# Shaping an antibody against a GspG-like domain

A loop lysine stands out at this binding site, offering a positive charge among a helix, neighboring loops and a largely nonpolar patch of strands. It belongs to the target, a type II secretion system protein GspG C-terminal domain-containing protein from Candidatus Amesbacteria, of which the sequence here may be a single domain.

Target sequence: MSIIGVLAGSTVLISISTNLQRGRDTKRKADLTAIQSALEIYRSDIGAYPAGTGTLSPTYMGTVPTDPKTKQAYAFTPAGTAYILCATLENPAGAYCVSNP

Starting antibody Fv: VH: DVQLQESGPSLVKPSQTLSLTCSVTGDSSSIDDWSWIRKFPGNRLEYMGYVSDDGLTGYNPSLKSRISITRDTSKNQYYLDLNSVTTEDTATYYCANRDLDYWGQGTLVTVSA VL: DIVLTQSPATLSVTPGNSVSLSCRASQSIDYGLHWYQQKSHESPRLLIKFARKLESGIPSRFSGSGSGTDFTLSINSVETEDFGMYFCQQAYTENPTFGGGTKLEIK

This is the structural model for those sequences.
């Protein structure tokens, strides 16, 4: 953190906050990729995707990651041999969704 | 288990600043971003903007010259200031979290001479 | 801004029948669409996130479908408590926008 006086300090704090948003977004994307990997192992063993990502712990992932800010599970919508897994990004804000290969 | 409540004047005159407070009670430990939304007569909804507990804001571009959203995290209160209001700002104002899954009950603000 | 067009504006239905409500986006928003219900004198209630994810506590007669630009909210066997306004909201961009709403009313 770099501060160049009171008014400049506000600008620097906003820049650091933006970088923290991007860091959380990087984690969100990495989390979805990790969950996808566990989902593929589960599907290989069971023949279908689970009803929820919580089923992946502990056998397929030690701990299922959650959103770094809200602490809630990422949105997971299974549909037989398909699924949609989504996070809400902060910068730029918006939905980021991945699906089965 | 989290509750949001809007408070403020129900009548504001044109050219004045509309100021509202959102008071948050219950377990809000997992919520860091707070938004304001308004509903016009005729059921049109407009997202106004947000503030995060760390001070970052994002505003609807159509309001950016007139809006300020601030917070006092020690009081769990979040504030909307809308400057230079006109009768077109008459609406029901809601506070909500940024994901829009927790909403206050809304407060009607009428802008009239 | 991304414009969401909901149709029809009003939908009259006899309880027990099924309905579908449409939301069309002016550009692709992938799965970044949420559905809300708002009854008279109440705040909006989130029904469905990300086009298809039914929220906890929402009856299973509600379902969502679609992706890209065309989205549908379906209600199987409408019940009397379902009458009210329904809004779609895009969560794809930094400035969320809402559809104009569909009023579901008793026939």
């Amino acid at each position: 953190m770099s501060i160049i006086g009171v008014l400049a300090g506000s600008t620097v704090l906003i820049s650091i906050s933006t970088n923290l948003q991007r860091g959380r977004d990087t984690k969100r994307k990495a989390d979805l990729t990790a969950i996808q990997s566990a989902l593929e192992i589960y599907r290989s063993d069971i023949g279908a995707y689970p009803a929820g990502t919580g089923t992946l712990s502990p056998t397929y992932m030690g701990t299922v990651p959650t959103d770094p800010k809200t602490k809630q599970a990422y949105a997971f919508t299974p549909a037989g041999t398909a699924y949609i897994l989504c996070a809400t990004l902060e910068n730029p804000a918006g939905a980021y969704c991945v699906s089965n290969p | 288990d989290v509750q949001l409540q809007e408070s403020g004047p129900s009548l504001v005159k044109p050219s004045q600043t509309l100021s509202l407070t959102c008071s948050v009670t219950g377990d809000s430990s997992s919520i860091d971003d707070w938004s304001w939304i308004r509903k016009f007569p005729g059921n049109r909804l407009e997202y106004m903007g947000y503030v995060s507990d760390d001070g970052l804001t994002g505003y609807n571009p159509s309001l950016k010259s007139r809006i300020s959203i601030t917070r006092d995290t020690s009081k769990n209160q979040y504030y909307l200031d809308l400057n230079s209001v006109t009768t077109e700002d008459t609406a029901t104002y809601y506070c909500a979290n940024r994901d829009l899954d927790y909403w206050g009950q809304g407060t009607l603000v009428t802008v009239s001479a | 801004d991304i414009v969401l067009t909901q149709s029809p504006a009003t939908l009259s239905v006899t309880p027990g029948n099924s309905v579908s409500l449409s939301c069309r986006a002016s550009q692709s928003i992938d799965y970044g669409l949420h559905w809300y219900q708002q009854k008279s004198h109440e705040s909006p209630r989130l029904l469905i996130k990300f086009a298809r994810k039914l929220e906890s506590g929402i009856p299973s007669r509600f379902s969502g479908s679609g992706s890209g630009t065309d989205f549908t909210l379906s209600i199987n066997s409408v019940e009397t408590e379902d009458f009210g306004m329904y809004f779609c909201q895009q969560a794809y961009t930094e400035n969320p926008t809402f559809g104009g709403g569909t009023k579901l009313e008793i026939k």

All structures and binding effects are computed estimates that only experiments could confirm. Numbering runs sequentially along each chain and follows no antibody convention.

At the start, heavy-chain Asp33 forms a salt bridge with target Lys69, while light-chain Tyr31, Phe50 and Arg52 lie against the strands. Light-chain Ala91 and Glu94 make backbone hydrogen bonds with target Ala95 and Ala93, respectively.

## The heavy-chain loops and CDR-L2

Step 1, heavy-chain Asp32Lys + Leu56Glu, is predicted to be deleterious. Asp32 in CDR-H1 originally rests against target Lys69, and Leu56 in CDR-H2 against Gln21 of the target helix. The variant has no reliable pose. Repulsion between lysines and the loss of leucine packing are both plausible causes.

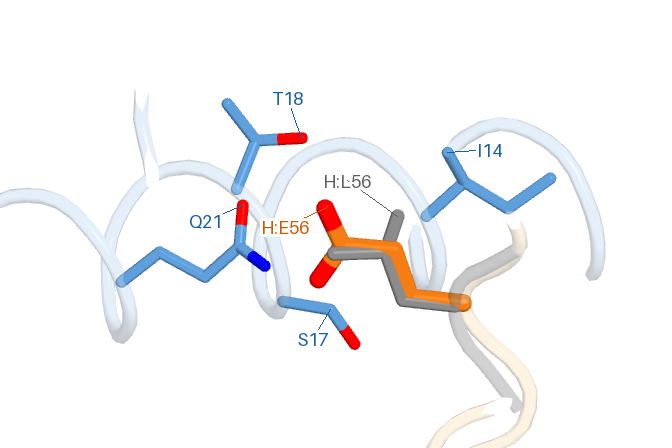
Heavy-chain Leu56Glu overlaid on the earlier pose, with the old side chain gray, the new one orange, and target Ile14, Ser17, Thr18 and Gln21 blue. Each close-up shows one of several predicted models, with close polar atoms joined by dashes; the discussion ignores those that don't recur across predictions.

Step 2 combines heavy-chain Asp32Gly + light-chain Phe50Thr and is expected to hurt. Phe50, in CDR-L2, covers target Ala75, Cys86 and Ala95. Threonine may be too small to replace that ring, and glycine leaves no side chain to meet Lys69, but the new contacts are uncertain.

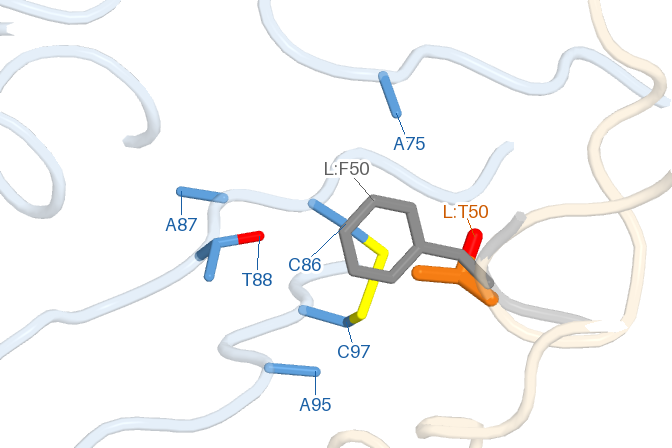
Light-chain Phe50Thr overlaid on the earlier pose, near target Ala75, Cys86, Ala95 and Cys97.

In step 3, heavy-chain Asp99Ala is predicted to bind more weakly. This CDR-H3 aspartate only grazes target Thr70 and Thr88, and the variant cannot be placed with confidence. The contacts do not explain the loss.

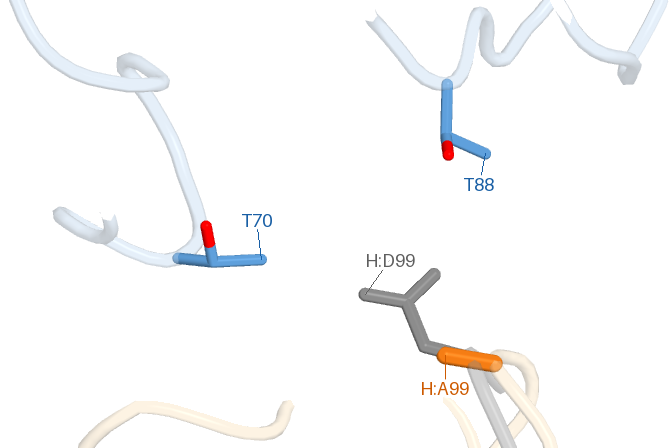
Heavy-chain Asp99Ala beside target Thr70 and Thr88.

Step 4, heavy-chain Ser52Lys + light-chain Phe50Arg, is less likely to bind, by the model. Ser52 in CDR-H2 lies just within reach of target Lys69, so a lysine there could be repelled. Arginine would bring charge onto the nonpolar patch beneath Phe50. Without a dependable pose, both explanations are tentative.

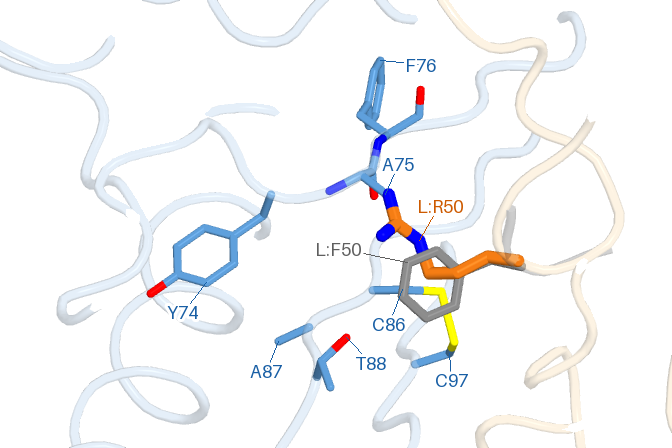
Light-chain Phe50Arg overlaid on the earlier pose, near target Ala75, Phe76, Cys86 and Cys97.

## CDR-L3 and the helix side

Step 5, light-chain Thr93Ser, is predicted to be beneficial and becomes the running best. The CDR-L3 threonine brushes target Ala93 and Gly94, whereas serine brushes only Ala93. Elsewhere, heavy-chain Arg98 gains a hydrogen bond to the backbone of target Glu90. Removing a methyl group may let the loops settle differently, so the benefit could be indirect.

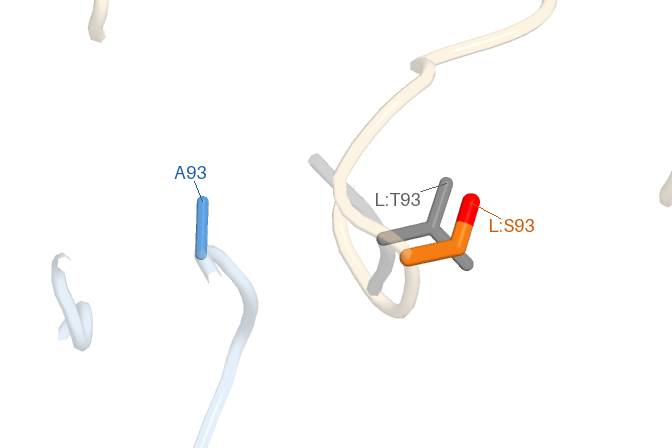
Light-chain Thr93Ser beside target Ala93.

Step 6, heavy-chain Asp54Tyr, is predicted to be strongly deleterious. Asp54 in CDR-H2 sits against Ser17 of the target helix. The variant's placement is unresolved, but a bulky, neutral ring probably suits this spot poorly, with the positive charges of target Arg24 and Lys69 nearby.

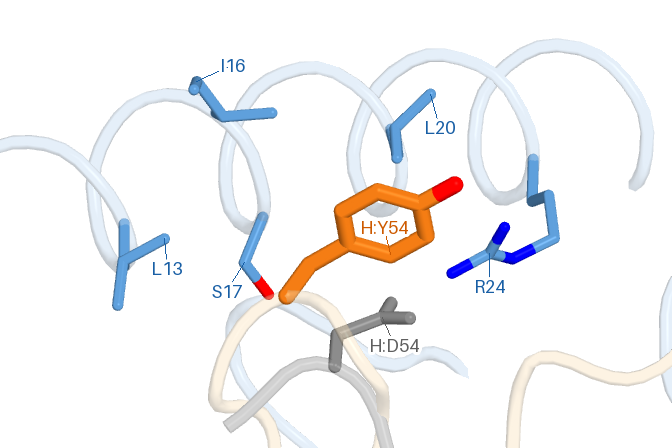
Heavy-chain Asp54Tyr with target Leu13, Ile16, Ser17, Leu20 and Arg24.

Step 7 pairs heavy-chain Asp33Gln + light-chain Glu94Trp and is expected to hurt badly. Glutamine cannot preserve the salt bridge from Asp33 to target Lys69. Tryptophan adds considerable bulk where Glu94 fits against target Pro92 and Ala93. No convincing pose emerges, and either mutation could be responsible.

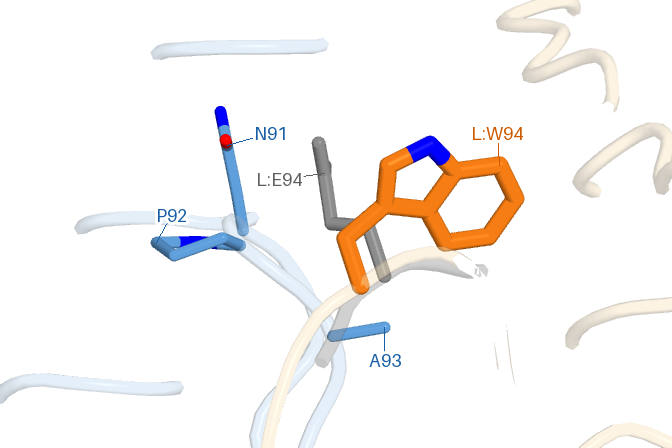
Light-chain Glu94Trp beside target Asn91, Pro92 and Ala93.

In step 8, heavy-chain Asp54Glu + light-chain Lys53Ala is predicted to bind more tightly, and both mutations are carried forward. Glu54 keeps the contact with target Ser17 and adds salt bridges to Arg24 and Lys69, although it also approaches the like-charged Glu90. The extra methylene plausibly gives the carboxylate the reach it needs.

In CDR-L2, Ala53 gives up the lysine's hydrogen bond to the target Phe76 backbone and only skims Ala75 and Thr77. Heavy-chain Asp32 also loosens from Lys69. The new salt bridges may outweigh these losses, though neither mutation is tested alone.

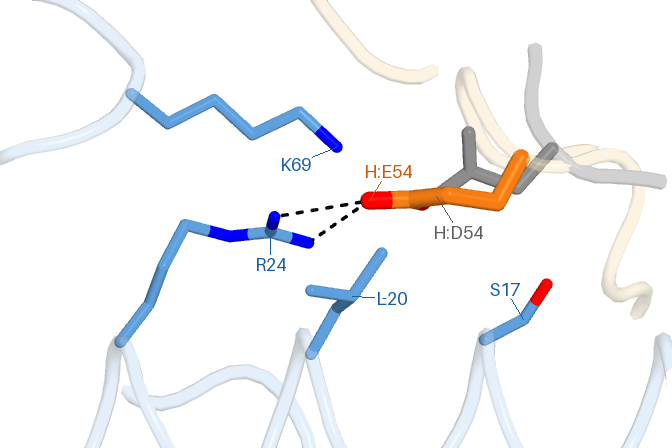
Heavy-chain Asp54Glu with target Ser17, Leu20, Arg24 and Lys69.

## The lysine loop and the strand surface

Step 9, heavy-chain Asp33Leu + light-chain Gly32Ala, is far less likely to bind, by the model. Leucine removes a charge that pairs with target Lys69. Alanine adds a methyl group where Gly32 of CDR-L1 lightly touches target Ala95. The variant's geometry is uncertain, so lost attraction and crowding both remain possible.

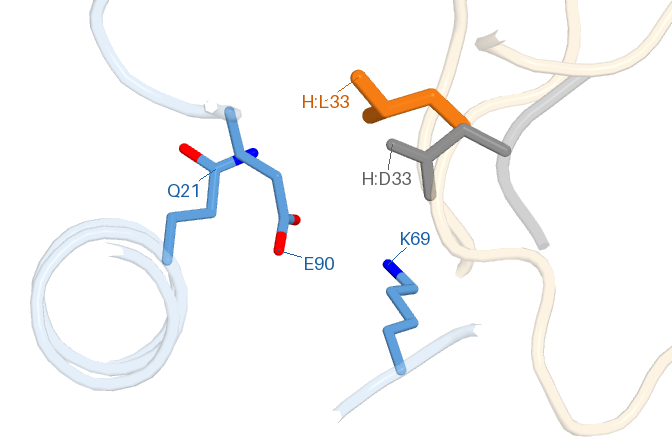
Heavy-chain Asp33Leu overlaid on the earlier pose, near target Gln21, Lys69 and Glu90.

With heavy-chain Tyr50Phe + light-chain Gly32Ser, step 10 is predicted to bind much more weakly. Tyr50 in CDR-H2 makes only glancing contact with target Gln21, as Gly32 does with Ala95, and the variant yields no trustworthy pose. These contacts explain little. The tyrosine hydroxyl may matter, or CDR-L1 may need the small size and backbone freedom of glycine.

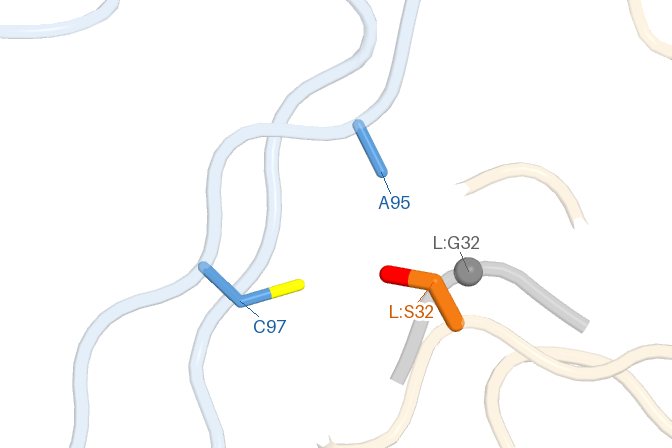
Light-chain Gly32Ser beside target Ala95 and Cys97.

Step 11, light-chain Phe50Ile + Arg52Met, is expected to hurt greatly. In the running best, Phe50 spreads across target Ala75, Cys86, Ala87, Ala95 and Cys97, while Arg52 lies along Thr77 and Ile84. The new contacts cannot be assigned. Since both replacements are nonpolar, hydrophobicity alone seems insufficient, and the ring's flat shape may count.

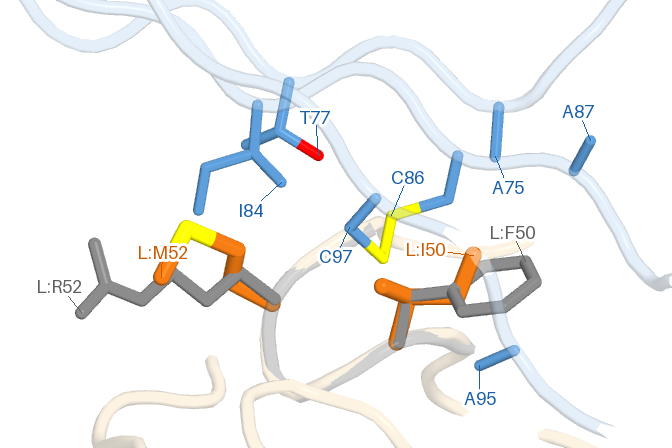
Light-chain Phe50Ile + Arg52Met overlaid on the earlier pose, near target Ala75, Thr77, Ile84 and Cys86.

Step 12, light-chain Phe50Gln + Arg52Gln, is predicted to be highly deleterious. The same strand contacts are at stake, and again the complex is poorly defined. Flexible, polar amides probably cover this surface less well than an aromatic ring and a long arginine side chain.

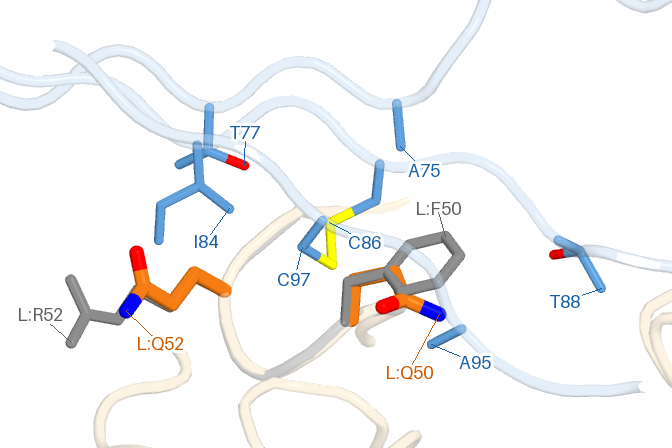
Light-chain Phe50Gln + Arg52Gln overlaid on the earlier pose, near target Ala75, Thr77, Ile84 and Cys86.

## The rim and its neighbors

Step 13, heavy-chain Asp32Leu + light-chain Tyr92His, is expected to help, and the pair joins the running best. Asp32 by now only brushes target Lys69 and Thr70, whereas leucine settles against Lys69, perhaps along its hydrocarbon stem. In CDR-L3, His92 keeps the tyrosine's faint contact with target Ala93, Gly94 and Ala95. Heavy-chain Glu54 loses its packing against Ser17. The leucine offers the more visible explanation, but the two effects cannot be separated.

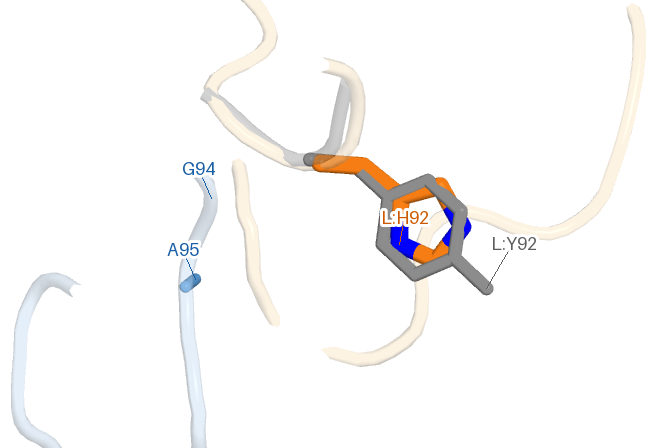
Light-chain Tyr92His beside target Gly94 and Ala95.

In step 14, heavy-chain Asp101Glu is predicted to be neutral and is not retained. Either acid at this CDR-H3 position just reaches target Gln72. Heavy-chain Glu54 regains its contact with Ser17, with no evident net benefit.

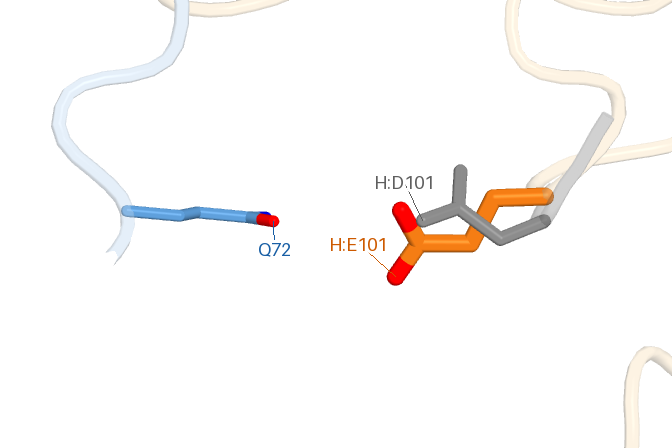
Heavy-chain Asp101Glu beside target Gln72.

Step 15, heavy-chain Asp33Tyr + light-chain His92Ser, is predicted to bind far more weakly. Tyr33 hydrogen-bonds to target Gln21 and Glu90 and leans on Glu90, relieving a close approach of like charges. However, its position no longer supplies a salt bridge to Lys69, and heavy-chain Arg98 loses its bond to the Glu90 backbone. Ser92 keeps the histidine's faint contacts, while light-chain Glu94 gains a hydrogen bond to the target Ala93 backbone. The new bonds apparently fail to repay what is lost.

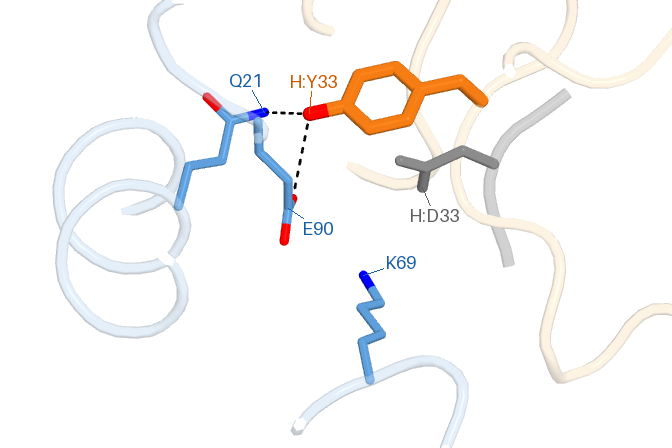
Heavy-chain Asp33Tyr with target Gln21, Lys69 and Glu90.

Step 16 combines heavy-chain Asp101Ser + light-chain Gly32Ile and is much less likely to bind, by the model. Ser101 gives up the marginal contact with target Gln72. Ile32 presses against target Ala95, and light-chain Ala53 gains a backbone hydrogen bond to Thr77. Meanwhile, light-chain Tyr31 loses its packing with Cys97, Phe50 with Ala87, and Ala91 no longer bonds to the Ala95 backbone. This pattern suggests that isoleucine wedges its neighbors away from the strands.

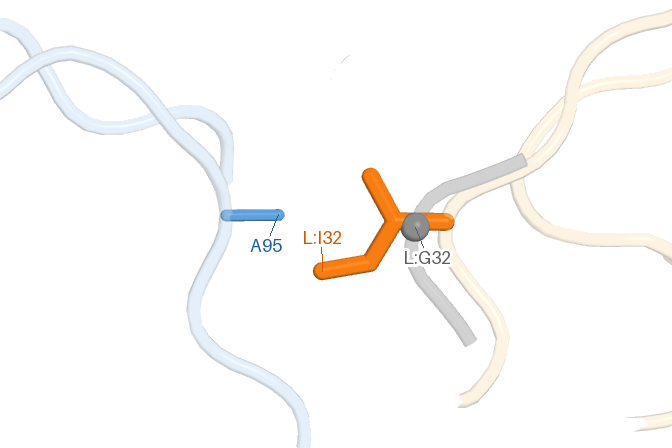
Light-chain Gly32Ile beside target Ala95.

## The whole interface

The overall best design comes from step 13 and carries heavy-chain Asp32Leu + Asp54Glu and light-chain Lys53Ala + Tyr92His + Thr93Ser. By the model, it is far more likely to bind than the starting antibody, and its interface is predicted with moderate confidence.

Final sequence: VH: DVQLQESGPSLVKPSQTLSLTCSVTGDSSSILDWSWIRKFPGNRLEYMGYVSDEGLTGYNPSLKSRISITRDTSKNQYYLDLNSVTTEDTATYYCANRDLDYWGQGTLVTVSA VL: DIVLTQSPATLSVTPGNSVSLSCRASQSIDYGLHWYQQKSHESPRLLIKFARALESGIPSRFSGSGSGTDFTLSINSVETEDFGMYFCQQAHSENPTFGGGTKLEIK

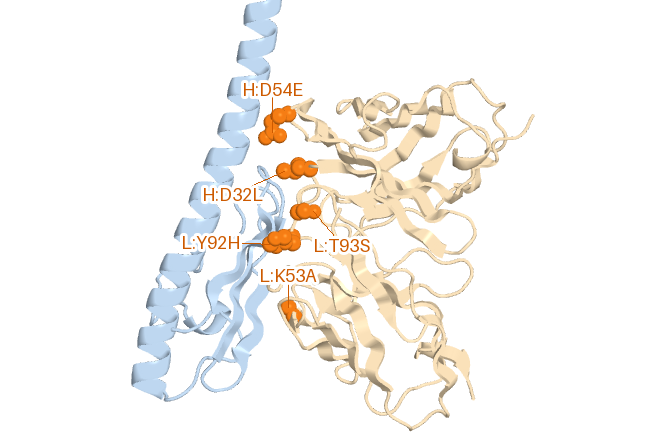
The final complex, with the target pale blue, the antibody pale orange and the side chains that differ from the start as orange spheres.

On the heavy-chain side, the predictions favor acidic residues around target Lys69: Asp33, Asp53 and Glu54, the last long enough to reach Arg24 as well. Leu32 adds packing against the lysine, Leu56 covers the helix, and Arg98 bonds to the Glu90 backbone.

On the light-chain side, they favor aromatic Tyr31 and Phe50 over the nonpolar strands, flanked by a long Arg52. They also favor small residues at Gly32 and Ser93, with Ala91 bonded to the target Ala95 backbone and Glu94 resting against target Pro92 and Ala93.

The predictions argue most directly against tyrosine at heavy-chain position 54 and alanine at heavy-chain position 99, each tested alone. Paired mutations also suggest avoiding new lysines near target Lys69, loss of the charge on heavy-chain Asp33, loss of the ring on light-chain Phe50, and added bulk at light-chain Gly32.